Researcher: How can a small helical binder grip a surface that mixes oily side chains with charged and polar ones, covering the former without stranding the latter? The target is an Mce protein from Mycobacteriaceae.

Target sequence: MADDDDAAEPEIEQQESDEAGPSRGRSPIRSALGVGLATLVALTGLAGWTGYRVYDEHRNEQRHEAFLEVARQGAVNLTTIDYRKVDEDVARILDSASGTFHDDFQNRAKPFVDVVKQARSTSEGTVIDAGMESETADSAQVLVAVKVKSTVADGTPAEPRSWRMRVAVQKTGADEYKVSNVTFVP

Starting minibinder: ETLRRAIRELLEGPNPDAFMPVFANIADALEEAIASGDPDDEEAVRELARLFREFIEAWRERRRRRRRRR

Modeller: The start has no reliable placement on the target. Structures and binding effects alike are model predictions here, and experiments might show otherwise.

Researcher: What does S36T do in the binder's second helix?

Modeller: It is predicted to leave stability about the same, and is dropped. Threonine adds a methyl group, but neither version docks convincingly.

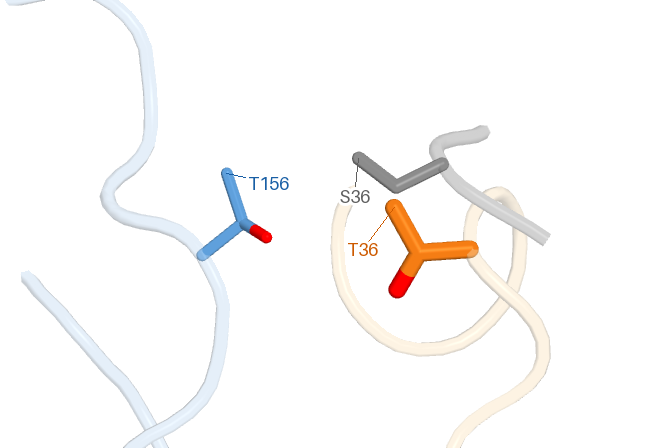
S36T near target Thr156, with the old side chain gray, the new one orange and target residues blue. Here and below, any dashes link polar atoms that lie close in one sampled model; the text follows the consensus of the predictions, so the two can differ.

Researcher: And P16V with F23Q, in that helix?

Modeller: The pair is predicted to destabilize the complex. It removes a rigid proline and an aromatic ring, but without a trustworthy pose, contacts cannot explain the result.

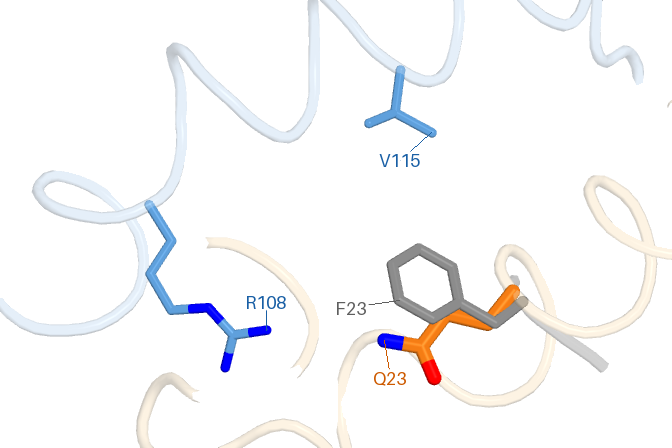
F23Q with target Arg108 and Val115.

Researcher: What about I26M, also in helix two?

Modeller: No real change is predicted. A branched hydrophobic side chain becomes a flexible one, the placement stays uncertain, and the start remains the best design so far.

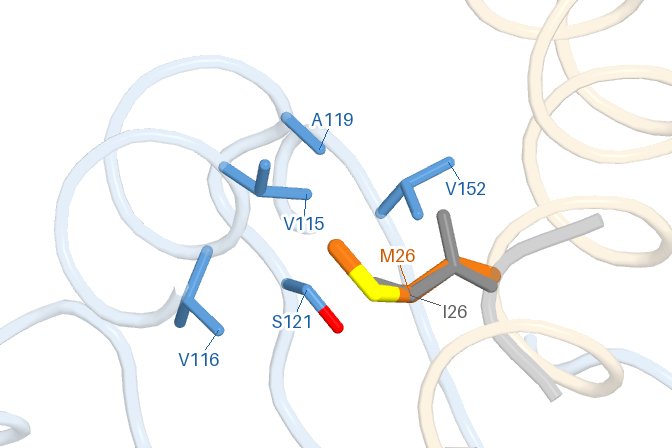
I26M with target Val115, Ala119, Ser121 and Val152.

Researcher: How do A6N in helix one and L48M in helix three fare?

Modeller: Together they are predicted to stabilize the complex, and both carry forward. A credible pose appears, with binder Asn6 against target Pro111 and binder Met48 against target Ala119. Methionine's flexibility may help it fit, but neither swap is tested alone.

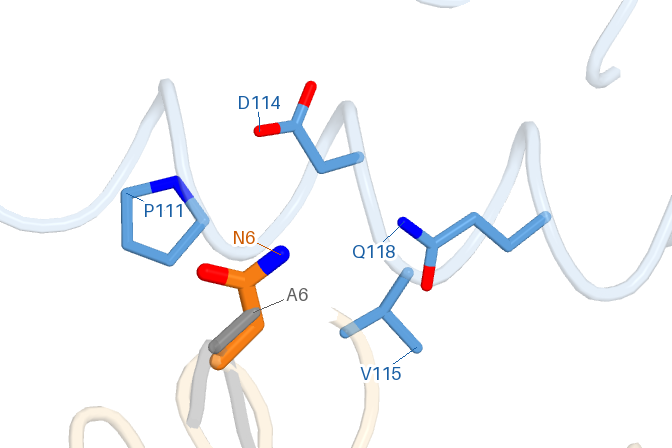
A6N with target Pro111, Asp114, Val115 and Gln118.

Researcher: On that design, what about L10M with F23Q?

Modeller: This candidate is predicted to destabilize the complex. Binder Leu10 rests on target Arg108, Pro111 and Phe112, and binder Phe23 on target Val115; after the swaps, the pose is no longer reliable. Polar glutamine plausibly suits that oily patch poorly, though F23Q always comes with another swap.

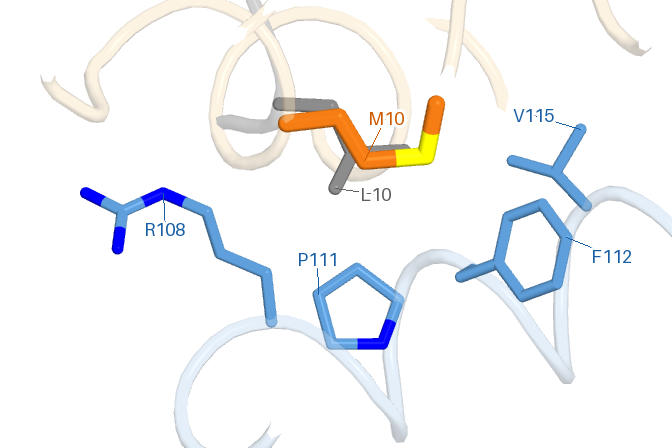
L10M with target Arg108, Pro111, Phe112 and Val115.

Researcher: And I26S with D28I?

Modeller: Predicted stability hardly moves, so neither stays. Binder residue 26 trades packing on target Ala119 and Ser121 for a hydrogen bond to Ser121. Binder residue 28 trades its salt bridge with target Arg161 for nonpolar contact. Binder Asn25 also replaces Pro21 against target Trp163. Gains and losses may cancel.

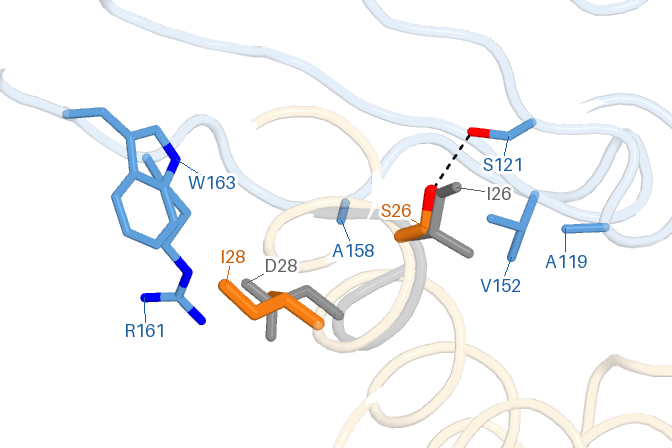
I26S and D28I with target Ala119, Ser121, Arg161 and Trp163.

Researcher: What comes of L10I with the loop swap D38E?

Modeller: They are predicted to stabilize the complex, giving a new best design so far. Binder Ile10 keeps target Pro111 and Phe112 but leaves Arg108, which gains a hydrogen bond to the backbone of binder Glu9. Binder Glu38 retains aspartate's hydrogen bonds to target Thr156 and adds packing on Gly155 and Thr156. Its extra reach may help, though the credit cannot be divided.

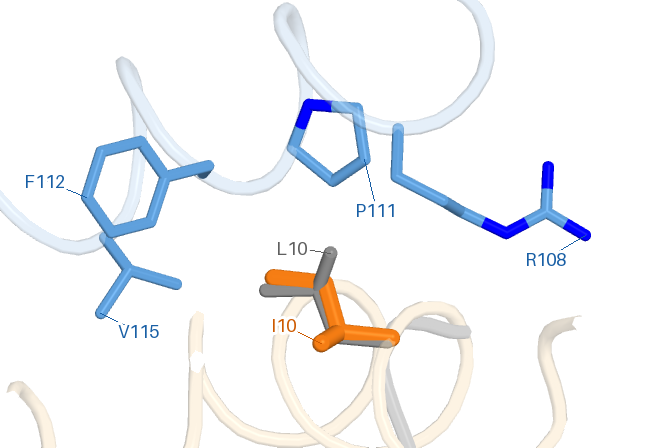
L10I with target Arg108, Pro111 and Phe112.

Researcher: What happens with N25G in helix two?

Modeller: The swap is predicted to stabilize the complex and is kept. Binder Asn25 packs on target Val148 and hydrogen-bonds to Trp163, whereas glycine only grazes Ser150. Elsewhere, binder Asn15 gains hydrogen bonds to target Asn181 and the Val182 backbone, and binder Asp17 to the target's Phe184 backbone, while binder Phe52 leaves target Ala119. Removing the side chain may let the helix settle better against the strands.

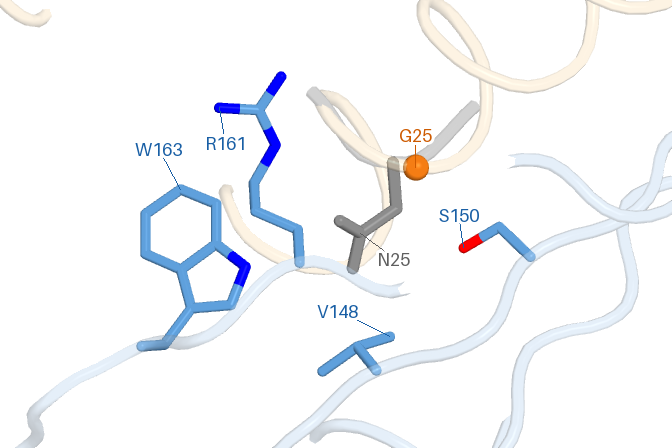
N25G with target Val148, Ser150 and Trp163.

Researcher: How about D17M with R67F?

Modeller: That combination is predicted to destabilize the complex. Binder Met17 still touches target Thr183 and Phe184 but lacks aspartate's hydrogen bond. Binder residue 67, in helix three, loses target Pro186, while binder Val22 and Trp59 lose target Ile81 and Trp163, respectively. The missing bond is a possible cause, among several.

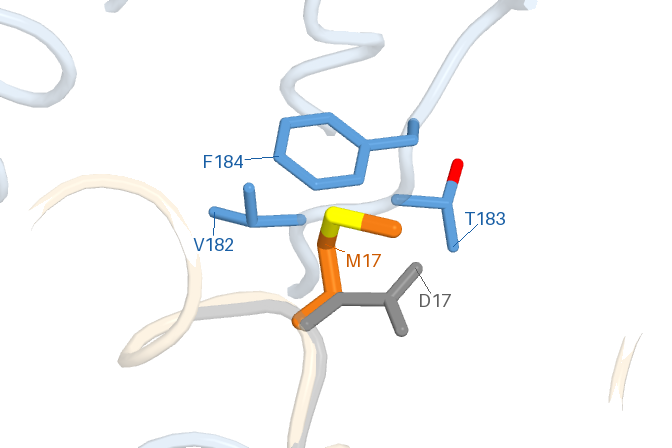
D17M with target Val182, Thr183 and Phe184.

Researcher: And N15L, in the loop before helix two?

Modeller: It is predicted to destabilize the complex. Leucine packs on target Phe101, Asp104 and Phe105, but cannot make asparagine's hydrogen bonds to Asn181 and Val182. Binder Ala18 loses those same phenylalanines, and binder Trp59 loses target Trp163. The leucine seems to displace existing packing while giving up a polar anchor.

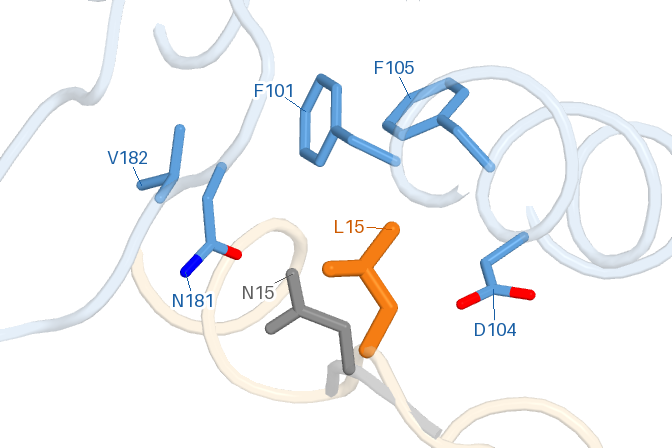
N15L with target Phe101, Phe105, Asn181 and Val182.

Researcher: What do L3Y and E32L do?

Modeller: These swaps are predicted to destabilize the complex. Binder Tyr3 keeps target Gln118 but loses Val115, and binder Leu32 keeps target Thr156 but loses Ala158. Binder Met20 gains target Phe184, yet binder Ile7 leaves Val115 and binder Glu38 loses its bond to the Thr156 backbone. Either swap could be disturbing the fit.

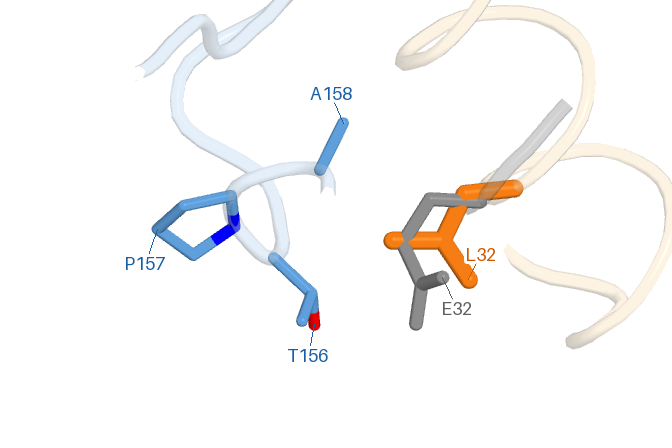
E32L with target Thr156, Pro157 and Ala158.

Researcher: What about the loop swap P14G?

Modeller: Stability is predicted to stay similar, and proline remains. It leans on target Asp104, which glycine scarcely reaches, so that contact appears to matter little.

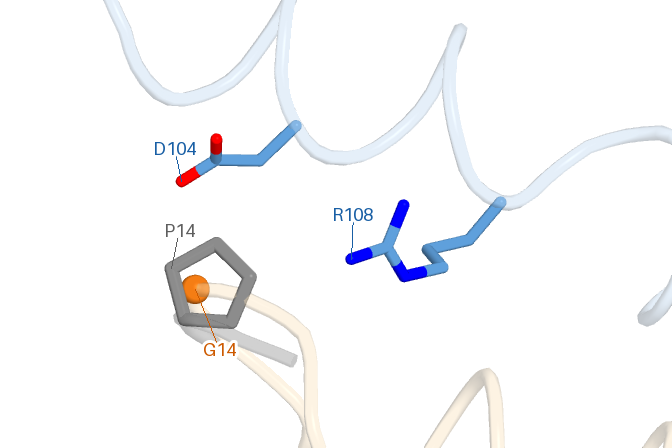
P14G with target Asp104 and Arg108.

Researcher: And R67E?

Modeller: The charge reversal is predicted to be roughly neutral and is set aside. Binder residue 67 loses target Pro186, and binder Ile7 loses target Val115. Pro186 thus looks dispensable, which points toward D17M in the earlier pair without isolating it.

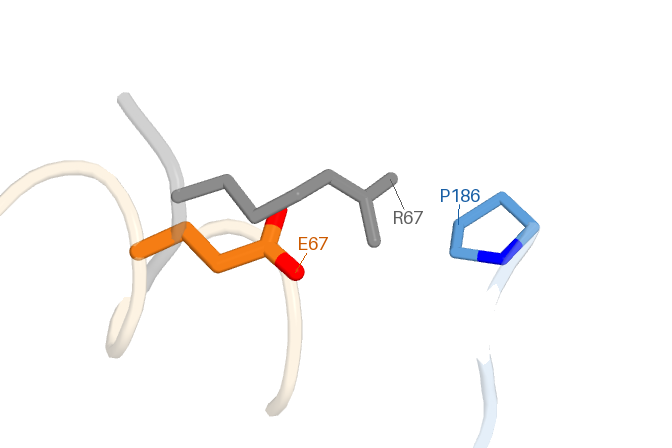
R67E with target Pro186.

Researcher: How does E32M fare?

Modeller: It makes little predicted difference and is not adopted. Methionine lies on target Thr156 and Ala158 as glutamate does, suggesting that the charge is unnecessary. Binder Ile7 and Trp59 lose target Val115 and Trp163, respectively, at no evident cost.

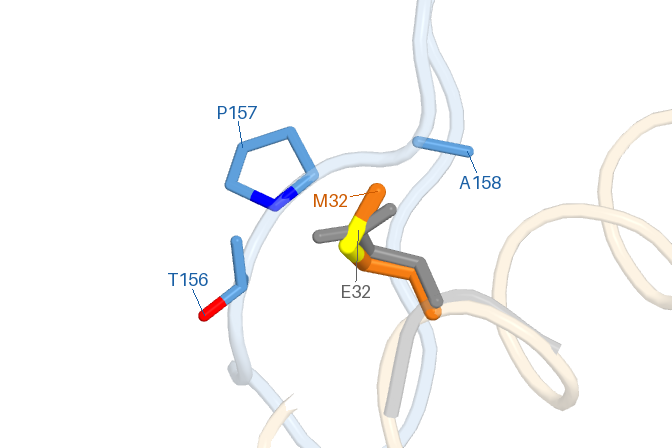
E32M with target Thr156, Pro157 and Ala158.

Researcher: What about E1S, at the binder's amino terminus?

Modeller: It is predicted to stabilize the complex and joins the best design so far. Neither glutamate nor serine holds a lasting contact with the target, so the contacts leave this gain unexplained.

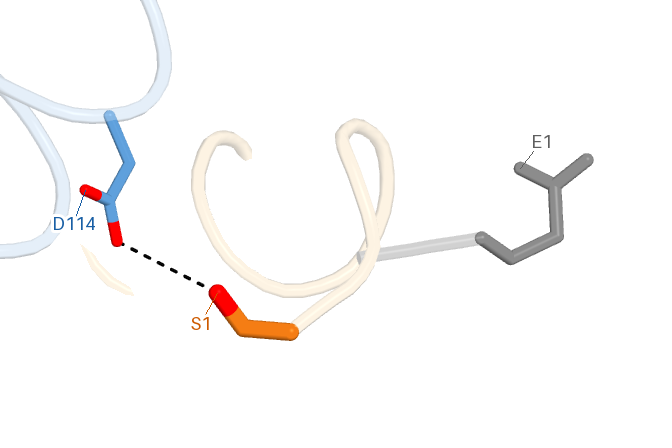
E1S with target Asp114, the old binder laid onto the new pose.

Researcher: And I7L in helix one?

Modeller: The complex is predicted to be about as stable, so isoleucine stays. Both isomers pack on target Val115, suggesting that either shape serves. Binder Leu3 loses target Gln118, while binder Arg53 moves away from the like charge of target Arg161.

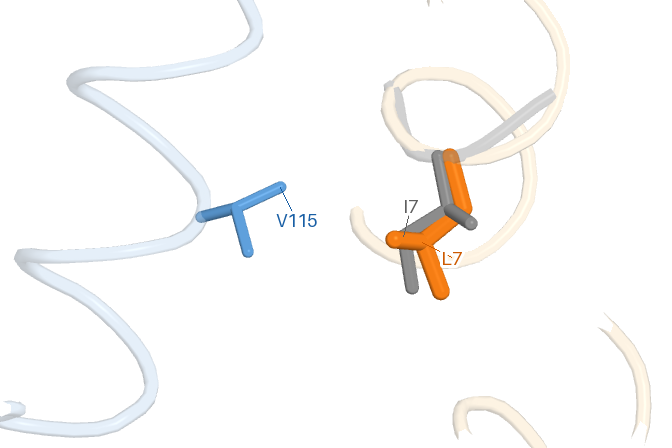
I7L with target Val115.

Researcher: What follows from L3H with D17A?

Modeller: The pair is predicted to destabilize the complex. Binder His3 adds a hydrogen bond to target Gln118 but loses Val115. Binder Ala17 still touches target Phe184, but loses Thr183 and the bond to the Phe184 backbone. Both losses echo earlier candidates, though neither position is changed alone.

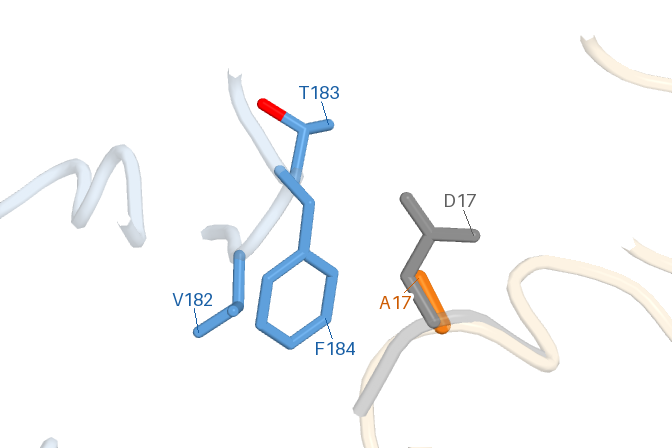
D17A with target Val182, Thr183 and Phe184.

Researcher: Which design comes out best overall?

Modeller: The one carrying E1S, A6N, L10I, N25G, D38E and L48M. It is predicted to form a far more stable complex than the start, with a confidently modelled interface.

Final sequence: STLRRNIREILEGPNPDAFMPVFAGIADALEEAIASGEPDDEEAVREMARLFREFIEAWRERRRRRRRRR

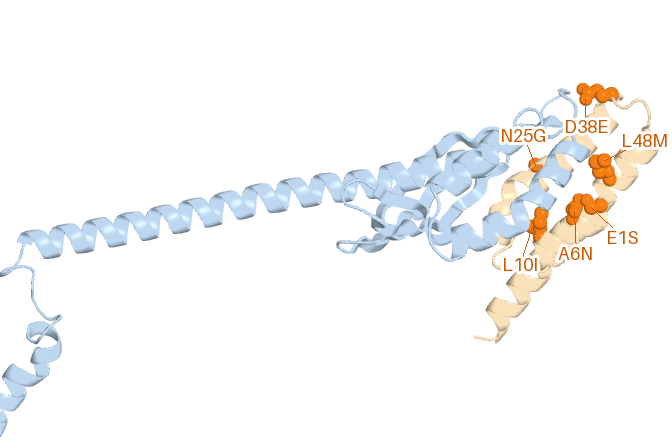
The final complex, with the target pale blue, the binder pale orange and side chains that differ from the start as orange spheres.

Researcher: What does this target want from a binder?

Modeller: The predictions favor hydrophobic cover for the target's helical face. Binder Leu3, Ile10, Phe19 and Phe23 together cover target Phe105, Pro111, Phe112 and Val115, with binder Asn6 on Pro111 and Met48 on target Ala119. Binder Pro21 and Trp59 meet target Trp163 and Phe184, although many of these positions go untested.

Along the target's strands and loop, they favor glycine at binder position 25 and well-placed polar groups: binder Asn15 for target Asn181, binder Asp17 for the Phe184 backbone, and binder Glu38 for Thr156. The evidence is clearest at 15 and 25, where the swaps stand alone. Serine is preferred to glutamate at position 1, while binder positions 7, 14, 32 and 67 each tolerate a substitution.

The predictions argue against trading the hydrogen bonds at 15 for hydrophobic bulk. Less certainly, they discourage nonpolar residues at 17, glutamine at 23, and tyrosine or histidine at 3.